# Designing an antibody Fv against an SseB N-terminal domain protein

The target, an SseB protein N-terminal domain-containing protein from Ponticaulis: MEQLVSVFIPQNQLETDLQAAQADPENFGAFLKKFLLAEVYVPSVTDVEKDPESFRPVLYDKKGEPLMIVFTSKDRAKAVAHIGQFGMPLRVATLVKRMPPGTGLFVNPGESVSFNMSAEGLRRLGQGFY

The starting antibody Fv: VH: EVQLEQSGAELMKPGASVKISCKATGYFFGEPEFEWIKQRPGHSLEWIGEIDAETGKIYYNEKVKGKVTFTADASSNTAYMQLSSLTSEDSAVYYCARWVFDNPYWGQGTTLTVSS VL: DIELTQSPATLSVTPGDSVSLSCRASQSVGIELHWYQQKSHESPRLLIKYASTLVSGIPSRFSGSGSGTDFTLSINSVETEDFGVYFCQQDKKYPSTFGGGTKLDIK

Predicted complex (target, then binder):
């Protein structure tokens, strides 16, 4: 039996907005302004409840550039639970200010509704919308 | 509306050099790289490399090192690819492309014919 | 360099048939696999991004699946406008590479 379509089912407003923005690429810039103000779940290799200063994100390598993995809902982070079994919610604007230089972002790896952004693109996002 | 407009077709002799342009209009926020792709008649697409028009950072496919030179003019949002020491193997359609928020935009292509 | 192998090289079908096109990578590309359609004398047109995300404006009869090394583009009930060449592209590692293409011909 063939499966007709793999469907992303939004679980919150951020996911609804992202799905809608991907359907209309001319409005993706407007989405990014909303995204900057939104909260994402950020997996961590270390136990951030015991020591928040020890936060160590799960990274994805793309063309030699590290991308920090984040999710639009906690449940989706099961994709990396084997190496990032802890985590915390963070506002994207806070994340942009705290990220190491040269690190980009990968939102929802493994989902059909996903995107990534280079370190330079992410830096511009943080600077261009304040 | 993001659009990429390339310079017109070229008919060149072996040994010459040619410069192809790609002008981006309607662009706002996104990845700054211009990518270049070659397609010979009846063949697949071959990625040539990319240039970041804002920083000048370049990556060449090793297969074309020494054949191509990328430049860019950030003020006019235009990228250039120069091909040197032309041979018949350089006869192809050359595309430029950019990714704007996970969507690729392609130029219309520039046909280069190298004929003696 | 990551080699992408597409199969079959040519597929001859009648409108209304359903088809699957294969792209296999020589090493894992995660989900960094994109599918394009190219018609004669035209620029490539993106159909599917990140293995399975249907691009806005592309008919829903197109779908993509796979991750890592094995990827499939499916067309449910081929229409006459679908004939052309289909390419996969990986963009996970430099240099970006394309598959050799699958030509979809009318029978």
């Amino acid at each position: 039996m063939e499966q007709l379509v793999s469907v992303f089912i939004p679980q919150n407003q951020l996911e609804t907005d992202l799905q809608a923005a991907q359907a209309d690429p001319e409005n993706f810039g407007a989405f990014l302004k909303k995204f900057l103000l939104a909260e994402v779940y950020v997996p961590s290799v270390t136990d951030v409840e015991k020591d928040p200063e020890s936060f160590r994100p799960v990274l994805y390598d793309k063309k030699g550039e590290p991308l920090m993995i984040v999710f639009t809902s906690k449940d989706r982070a099961k994709a990396v639970a084997h190496i990032g079994q802890f985590g915390m919610p963070l506002r994207v604007a806070t994340l942009v200010k705290r990220m190491p230089p040269g690190t980009g972002l990968f939102v929802n790896p493994g989902e059909s509704v996903s995107f990534n952004m280079s370190a330079e693109g992410l830096r511009r996002l943080g600077q261009g919308f304040y | 509306e993001v659009q990429l407009e390339q310079s017109g077709a070229e008919l060149m002799k072996p040994g010459a050099s040619v410069k192809i342009s790609c002008k981006a209009t309607g662009y706002f926020f996104g990845e700054p790289e211009f990518e270049w792709i070659k397609q010979r008649p009846g063949h697949s697409l071959e990625w040539i490399g990319e240039i970041d028009a804002e920083t000048g950072k370049i990556y060449y496919n090793e297969k074309v090192k020494g054949k191509v030179t990328f430049t860019a003019d950030a003020s006019s949002n235009t990228a250039y690819m120069q091909l040197s020491s032309l041979t018949s193997e350089d006869s192809a359609v050359y595309y430029c492309a950019r990714w704007v928020f996970d969507n690729p935009y392609w130029g219309q292509g520039t046909t280069l014919t190298v004929s003696s | 360099d990551i080699e992408l192998t597409q199969s079959p090289a040519t597929l001859s079908v009648t409108p209304g048939d359903s088809v699957s096109l294969s792209c296999r990578a020589s090493q894992s590309v995660g989900i960094e696999l994109h599918w394009y359609q190219q018609k004669s004398h035209e620029s490539p047109r993106l159909l599917i991004k990140y293995a399975s995300t249907l691009v806005s404006g592309i008919p829903s009869r197109f779908s993509g699946s796979g991750s890592g090394t094995d990827f499939t583009l499916s067309i449910n009930s081929v229409e006459t406008e679908d004939f052309g060449v289909y390419f996969c592209q990986q963009d996970k590692k430099y240099p970006s590479t394309f598959g050799g293409g699958t030509k979809l011909d009318i029978k």

On the target, the site combines helical residues, including Gln22, Phe28, Leu32 and Arg124, with strand residues such as Tyr60, Lys62, Phe115 and Asn116, and loop residues such as Lys63. Numbering is sequential along each chain and follows no antibody scheme. All structures, and all judgments of whether binding rises, falls or holds, are computed rather than measured.

1. We mutate heavy-chain glutamate 31 to leucine and heavy-chain aspartate 102 to threonine. Glu31 hydrogen-bonds to target Ser118, including its backbone, and Asp102 rests against target Phe115. Predicted binding goes down relative to the starting design, which remains the running best. The variant has no reliable pose. Leucine cannot make glutamate's side-chain hydrogen bonds, but either mutation could be responsible.

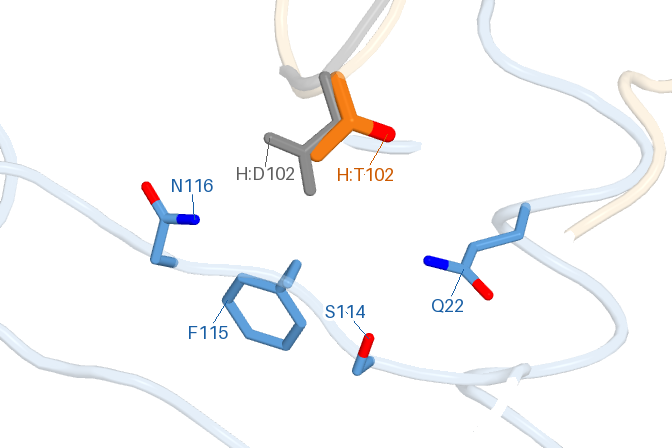
Heavy-chain aspartate 102 to threonine, overlaid on the earlier pose near target Phe115 and Asn116, with the old side chain gray, the new one orange and target residues blue. In every panel, a dashed line is a polar contact in that particular model; some don't hold up in repeat predictions, and the text doesn't count them.

2. Next is light-chain lysine 92 to tyrosine. Lys92 hydrogen-bonds to target Tyr60 and the Asp61 backbone, and pairs backbone to backbone with target Lys63. This binder is predicted to stick about as well as the running best, which stays. Tyr92 keeps only the backbone pairing, suggesting that the lysine side chain adds little.

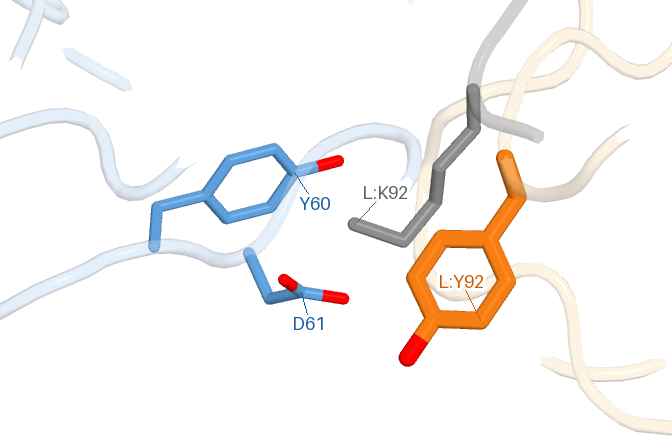
Light-chain lysine 92 to tyrosine, with target Tyr60 and Asp61.

3. We change light-chain tyrosine 50 to serine and light-chain serine 56 to valine. Tyr50 grazes target Asn116, while Ser56 touches target Ala23 and hydrogen-bonds to its backbone. With these in the sequence, expected affinity is about unchanged, and neither is kept. Ser50 has no lasting contact, and Val56 still lies against Ala23. The lost interactions seem dispensable in this design.

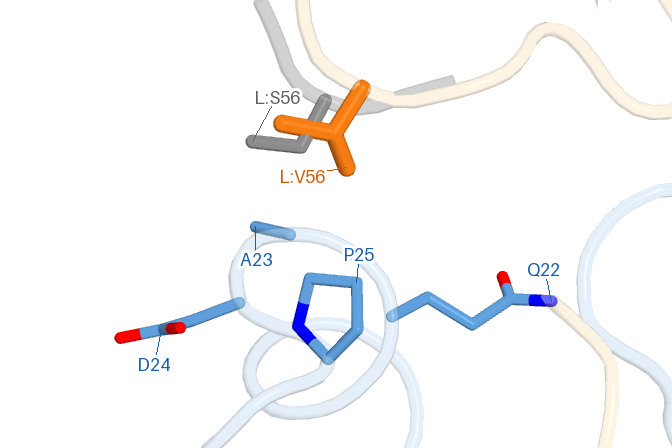
Light-chain serine 56 to valine, beside target Ala23 and Pro25.

4. This step pairs heavy-chain aspartate 102 to isoleucine with light-chain glutamate 32 to glutamine. Asp102 contacts target Phe115; Glu32 forms a salt bridge with target Lys62 and a hydrogen bond with target Asn116. The pair is predicted to weaken binding and is dropped. No dependable pose emerges. Each mutation removes a negative charge, and losing the Lys62 bridge is one plausible cause.

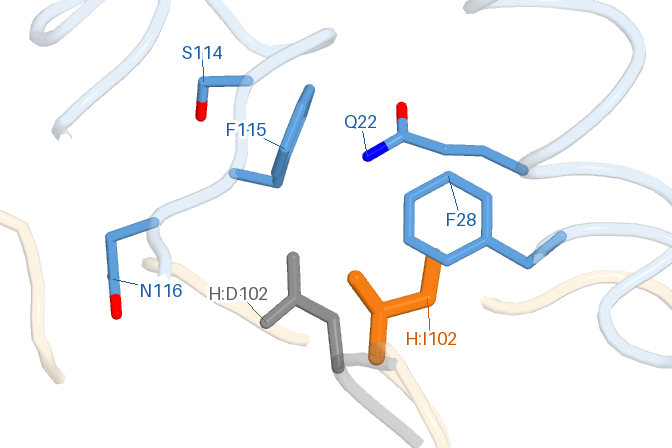
Heavy-chain aspartate 102 to isoleucine, overlaid on the earlier pose near target Phe28, Phe115 and Asn116.

5. We try light-chain aspartate 91 to glutamine. Asp91 forms a salt bridge with target Lys63. Computed binding falls, so the running best stands. The pose is again uncertain, but here a single mutation is responsible. A longer, neutral amide probably cannot replace a carboxylate beside the target's lysines.

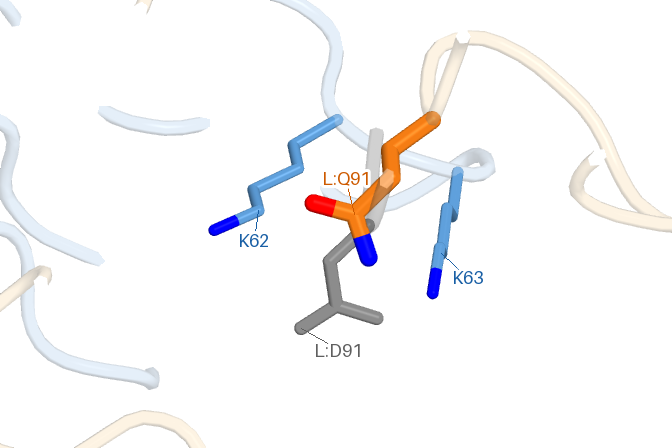
Light-chain aspartate 91 to glutamine, with target Lys62 and Lys63.

6. Now come heavy-chain phenylalanine 28 to lysine and heavy-chain phenylalanine 101 to leucine. The first has no stable target contact, and the second lies against target Phe28 and Leu32. This binder is predicted to stick better and becomes the running best. Lys28 only brushes target Phe129. Leu101 nestles among target Ala21, Gln22, Phe28, Phe31 and Phe115, and its backbone hydrogen-bonds to Gln22. Leucine may fit this aromatic pocket better than a rigid ring does, although neither mutation is tested alone.

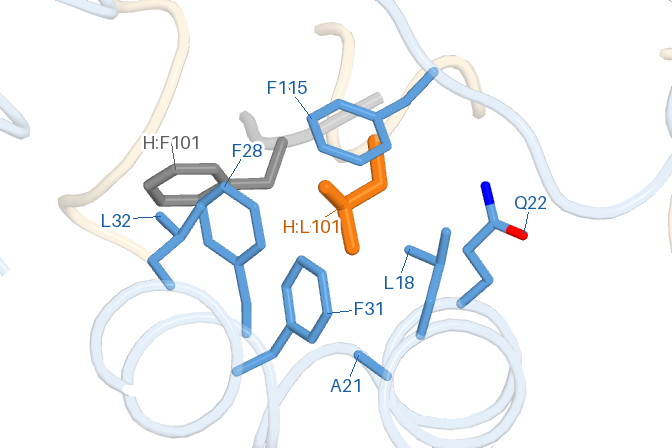
Heavy-chain phenylalanine 101 to leucine, among target Ala21, Gln22, Phe28, Phe31 and Phe115.

7. We mutate heavy-chain glutamate 54 to aspartate and light-chain lysine 92 to leucine. Glu54 packs and forms a salt bridge with target Arg124, and Lys92 hydrogen-bonds to the target backbone at Asp61 and Lys63. Expected affinity is higher, and both are carried forward. Asp54 bridges to target Arg123 as well as Arg124, despite lying near the like-charged target Glu120. Leu92 retains the Lys63 backbone pairing. The extra bridge may help, but the credit cannot be divided.

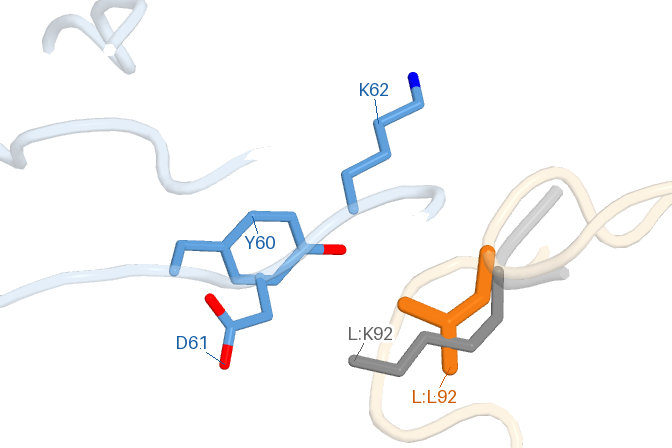
Light-chain lysine 92 to leucine, with target Tyr60, Asp61 and Lys62.

8. Consider heavy-chain phenylalanine 29 to serine. The ring touches target Gly29, Leu32 and Leu125. The mutation leaves predicted binding roughly as it is and is not adopted. Ser29 contacts target Phe28 instead, while heavy-chain Glu50 gains a salt bridge with target Lys63. Either the ring contributes little or other contacts compensate.

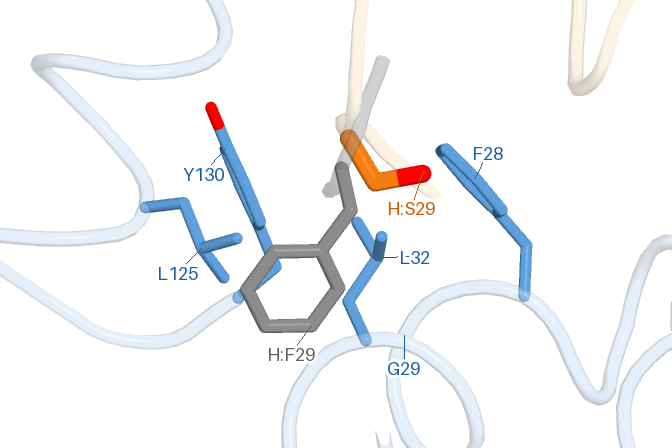
Heavy-chain phenylalanine 29 to serine, near target Phe28, Leu32 and Leu125.

9. We combine heavy-chain glycine 30 to valine with light-chain glutamate 32 to aspartate. The Gly30 backbone hydrogen-bonds to target Arg124; Glu32 hydrogen-bonds to target Tyr60 and forms a salt bridge with target Lys62. Modelled binding goes up, giving a new running best. Val30 keeps the backbone bond and adds packing against target Leu32, Met117 and Gly121. Asp32 preserves both polar interactions, and light-chain Tyr50 gains contacts with Tyr60 and Lys62. Valine plausibly fills nonpolar space that glycine cannot, though the shorter acid may also contribute.

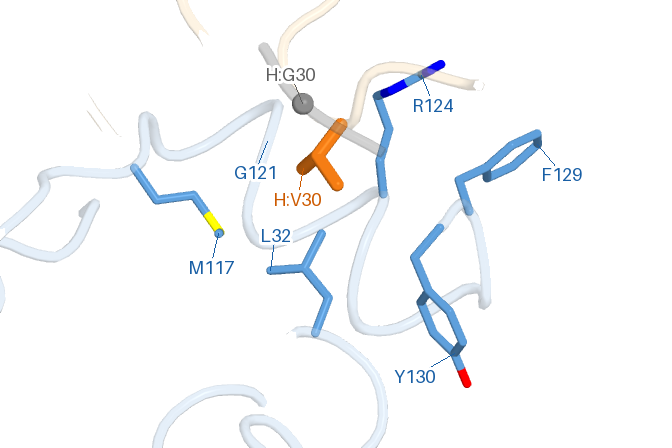
Heavy-chain glycine 30 to valine, with target Leu32, Met117, Gly121 and Arg124.

10. Next is light-chain aspartate 91 to asparagine. Asp91 now forms salt bridges with target Lys62 and Lys63, and its backbone hydrogen-bonds to Lys62. This binder is predicted to stick worse, so aspartate stays. Asn91 offers only a hydrogen bond to Lys63. Asparagine nearly matches aspartate in shape, so this result, together with the glutamine in step 5, points to the charge as what matters.

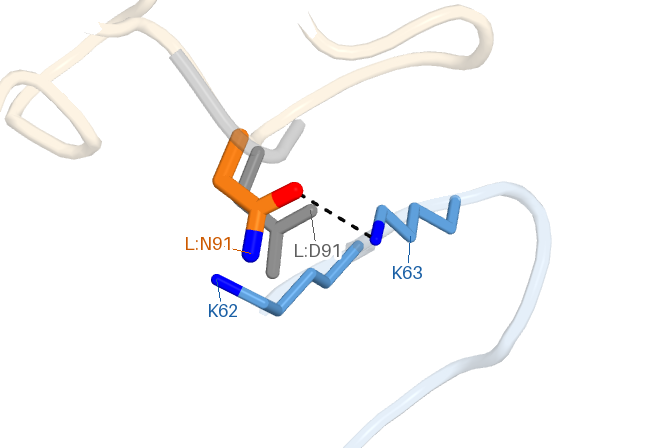
Light-chain aspartate 91 to asparagine, with target Lys62 and Lys63.

11. We revert heavy-chain valine 30 to glycine. Val30 touches target Leu32, Met117 and Gly121, with a backbone hydrogen bond to target Arg124. Expected affinity is lower, and valine is retained. Gly30 keeps the hydrogen bond but loses the packing, and heavy-chain Phe29 regains contact with Leu32. This isolates one mutation from step 9: valine helps in the model, probably by burying nonpolar surface.

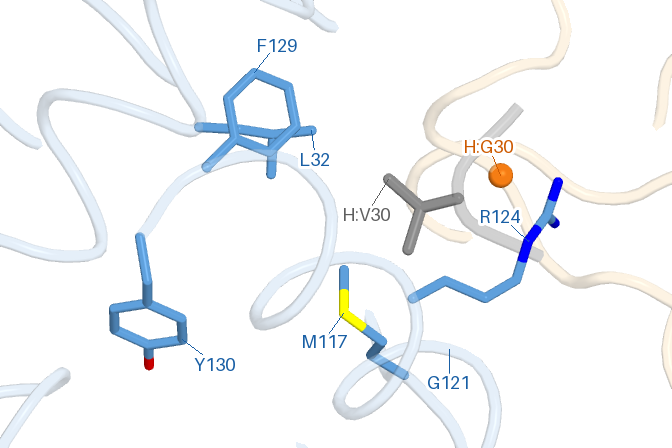
Heavy-chain valine 30 to glycine, with target Leu32, Met117, Gly121 and Arg124.

12. We try heavy-chain phenylalanine 29 to glycine. Phe29 at this point engages target Arg124 through a backbone hydrogen bond. The mutation leaves computed binding much the same, and the running best stands. Gly29 only skims Arg124 and target Phe129, while heavy-chain Tyr27 replaces Val30 against target Leu32. As with serine, the interface seems able to adjust to the missing ring.

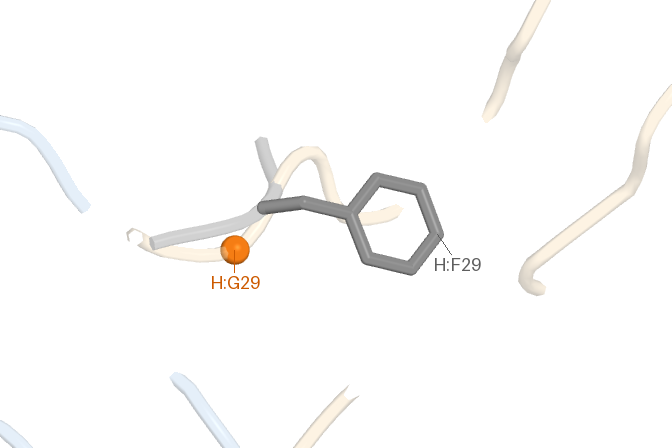
Heavy-chain phenylalanine 29 to glycine, with no target residue near enough to be drawn.

13. This step joins heavy-chain tyrosine 27 to arginine with heavy-chain aspartate 54 to glutamine. Tyr27 rests on target Pro25, and Asp54 forms a salt bridge with target Arg124 while lying near target Glu120. Predicted binding goes down, and both are discarded. Arg27 makes only faint contact with Pro25 and target Glu26, and Gln54 touches Arg124 without a salt bridge. Lost ring packing, lost charge pairing or both could explain the decline.

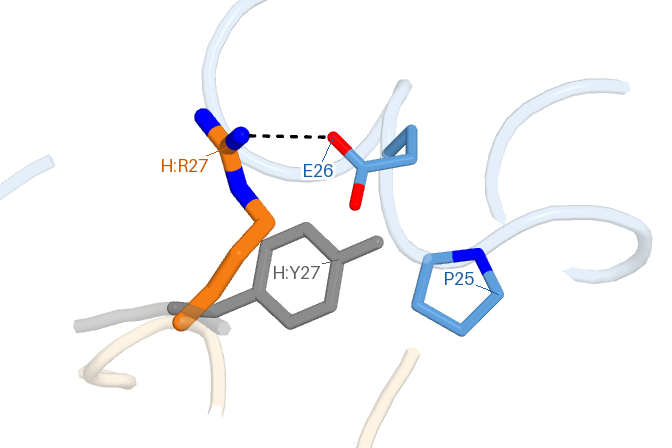
Heavy-chain tyrosine 27 to arginine, beside target Pro25 and Glu26.

14. We mutate heavy-chain leucine 101 to proline and light-chain tyrosine 50 to aspartate. Leu101 sits among target Phe28, Phe31 and Phe115, with a backbone hydrogen bond to target Gln22. Tyr50 lies against target Tyr60 and Phe106 and hydrogen-bonds to target Lys62 and Asn116. This binder is predicted to stick worse and is set aside. The pose shifts: Pro101 gains target Met117 but loses Phe31 and the Gln22 bond, while Asp50 hardly reaches the target. Proline lacks a backbone NH and aspartate lacks a ring, so either may be at fault. Tyr50 is also far more engaged here than in step 3.

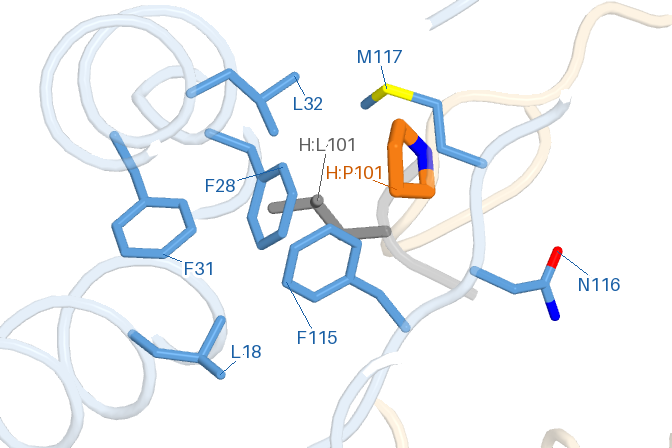
Heavy-chain leucine 101 to proline, among target Phe28, Phe31, Phe115 and Met117.

15. Now consider heavy-chain asparagine 103 to isoleucine. Asn103 hydrogen-bonds to the backbone of target Gln22. Expected affinity is higher, and this becomes the running best. Ile103 merely grazes Gln22, while heavy-chain Val30 trades target Met117 for Leu125. These contacts do not clearly explain the gain.

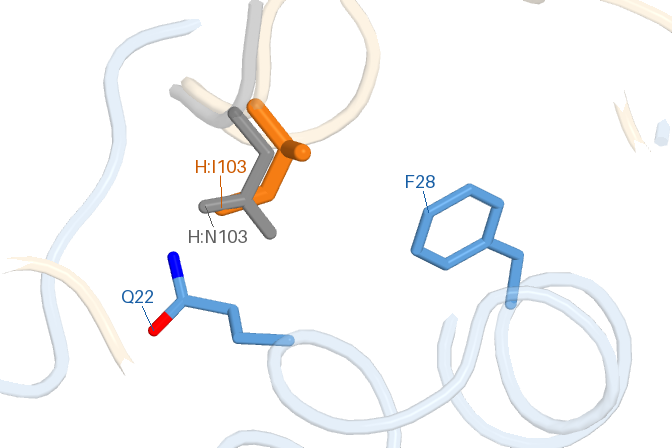
Heavy-chain asparagine 103 to isoleucine, with target Gln22 and Phe28.

16. We change heavy-chain tyrosine 105 to phenylalanine and light-chain leucine 54 to isoleucine. Tyr105 contacts target Phe28, and Leu54 lightly touches target Ser112. The pair leaves predicted binding about as it is and is not kept. Phe105 holds Phe28 and adds target Pro25, Ile54 remains peripheral, and heavy-chain Asp102 loses a hydrogen bond to target Asn116. The tyrosine hydroxyl appears dispensable.

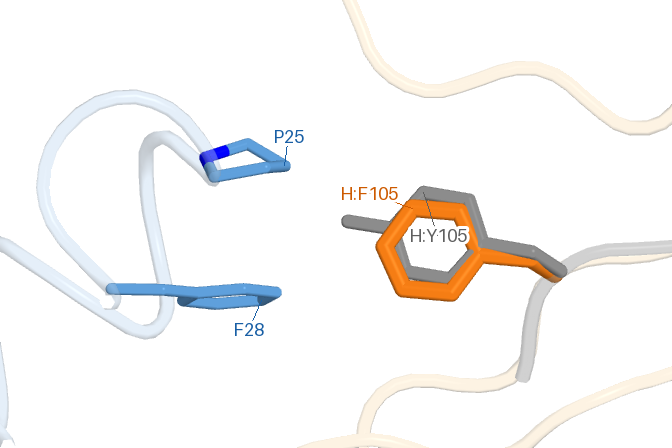
Heavy-chain tyrosine 105 to phenylalanine, with target Pro25 and Phe28.

The overall best is the design from step 15: VH: EVQLEQSGAELMKPGASVKISCKATGYKFVEPEFEWIKQRPGHSLEWIGEIDADTGKIYYNEKVKGKVTFTADASSNTAYMQLSSLTSEDSAVYYCARWVLDIPYWGQGTTLTVSS VL: DIELTQSPATLSVTPGDSVSLSCRASQSVGIDLHWYQQKSHESPRLLIKYASTLVSGIPSRFSGSGSGTDFTLSINSVETEDFGVYFCQQDLKYPSTFGGGTKLDIK

It carries heavy-chain Lys28, Val30, Asp54, Leu101 and Ile103, with light-chain Asp32 and Leu92. Its predicted binding is far better than the starting design's, and its interface is modelled with confidence.

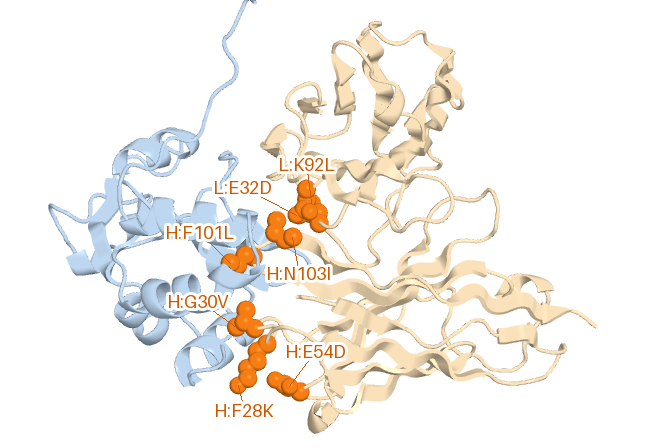
The whole final complex, with the target pale blue, the binder pale orange and side chains that differ from the start as orange spheres.

The predictions favor a binder that fills the target's nonpolar patches and meets its basic residues with acids. The best-supported choices are valine at heavy-chain 30, against target Leu32 and Leu125, and aspartate at light-chain 91, against target Lys62 and Lys63. Isoleucine at heavy-chain 103 also helps, for unclear reasons. Evidence from paired mutations favors leucine at heavy-chain 101 in the target's phenylalanine pocket, and aspartates at light-chain 32 and heavy-chain 54, facing target Lys62 and Arg124 respectively.

Heavy-chain Tyr27, Glu31 and Asp102 and light-chain Tyr50 look worth keeping, though none is tested alone. Heavy-chain 29 and light-chain 92 seem tolerant of quite different side chains. The predictions argue against neutralizing the acids that face target lysines and arginines, removing the side chain at heavy-chain 30, or combining proline at heavy-chain 101 with aspartate at light-chain 50.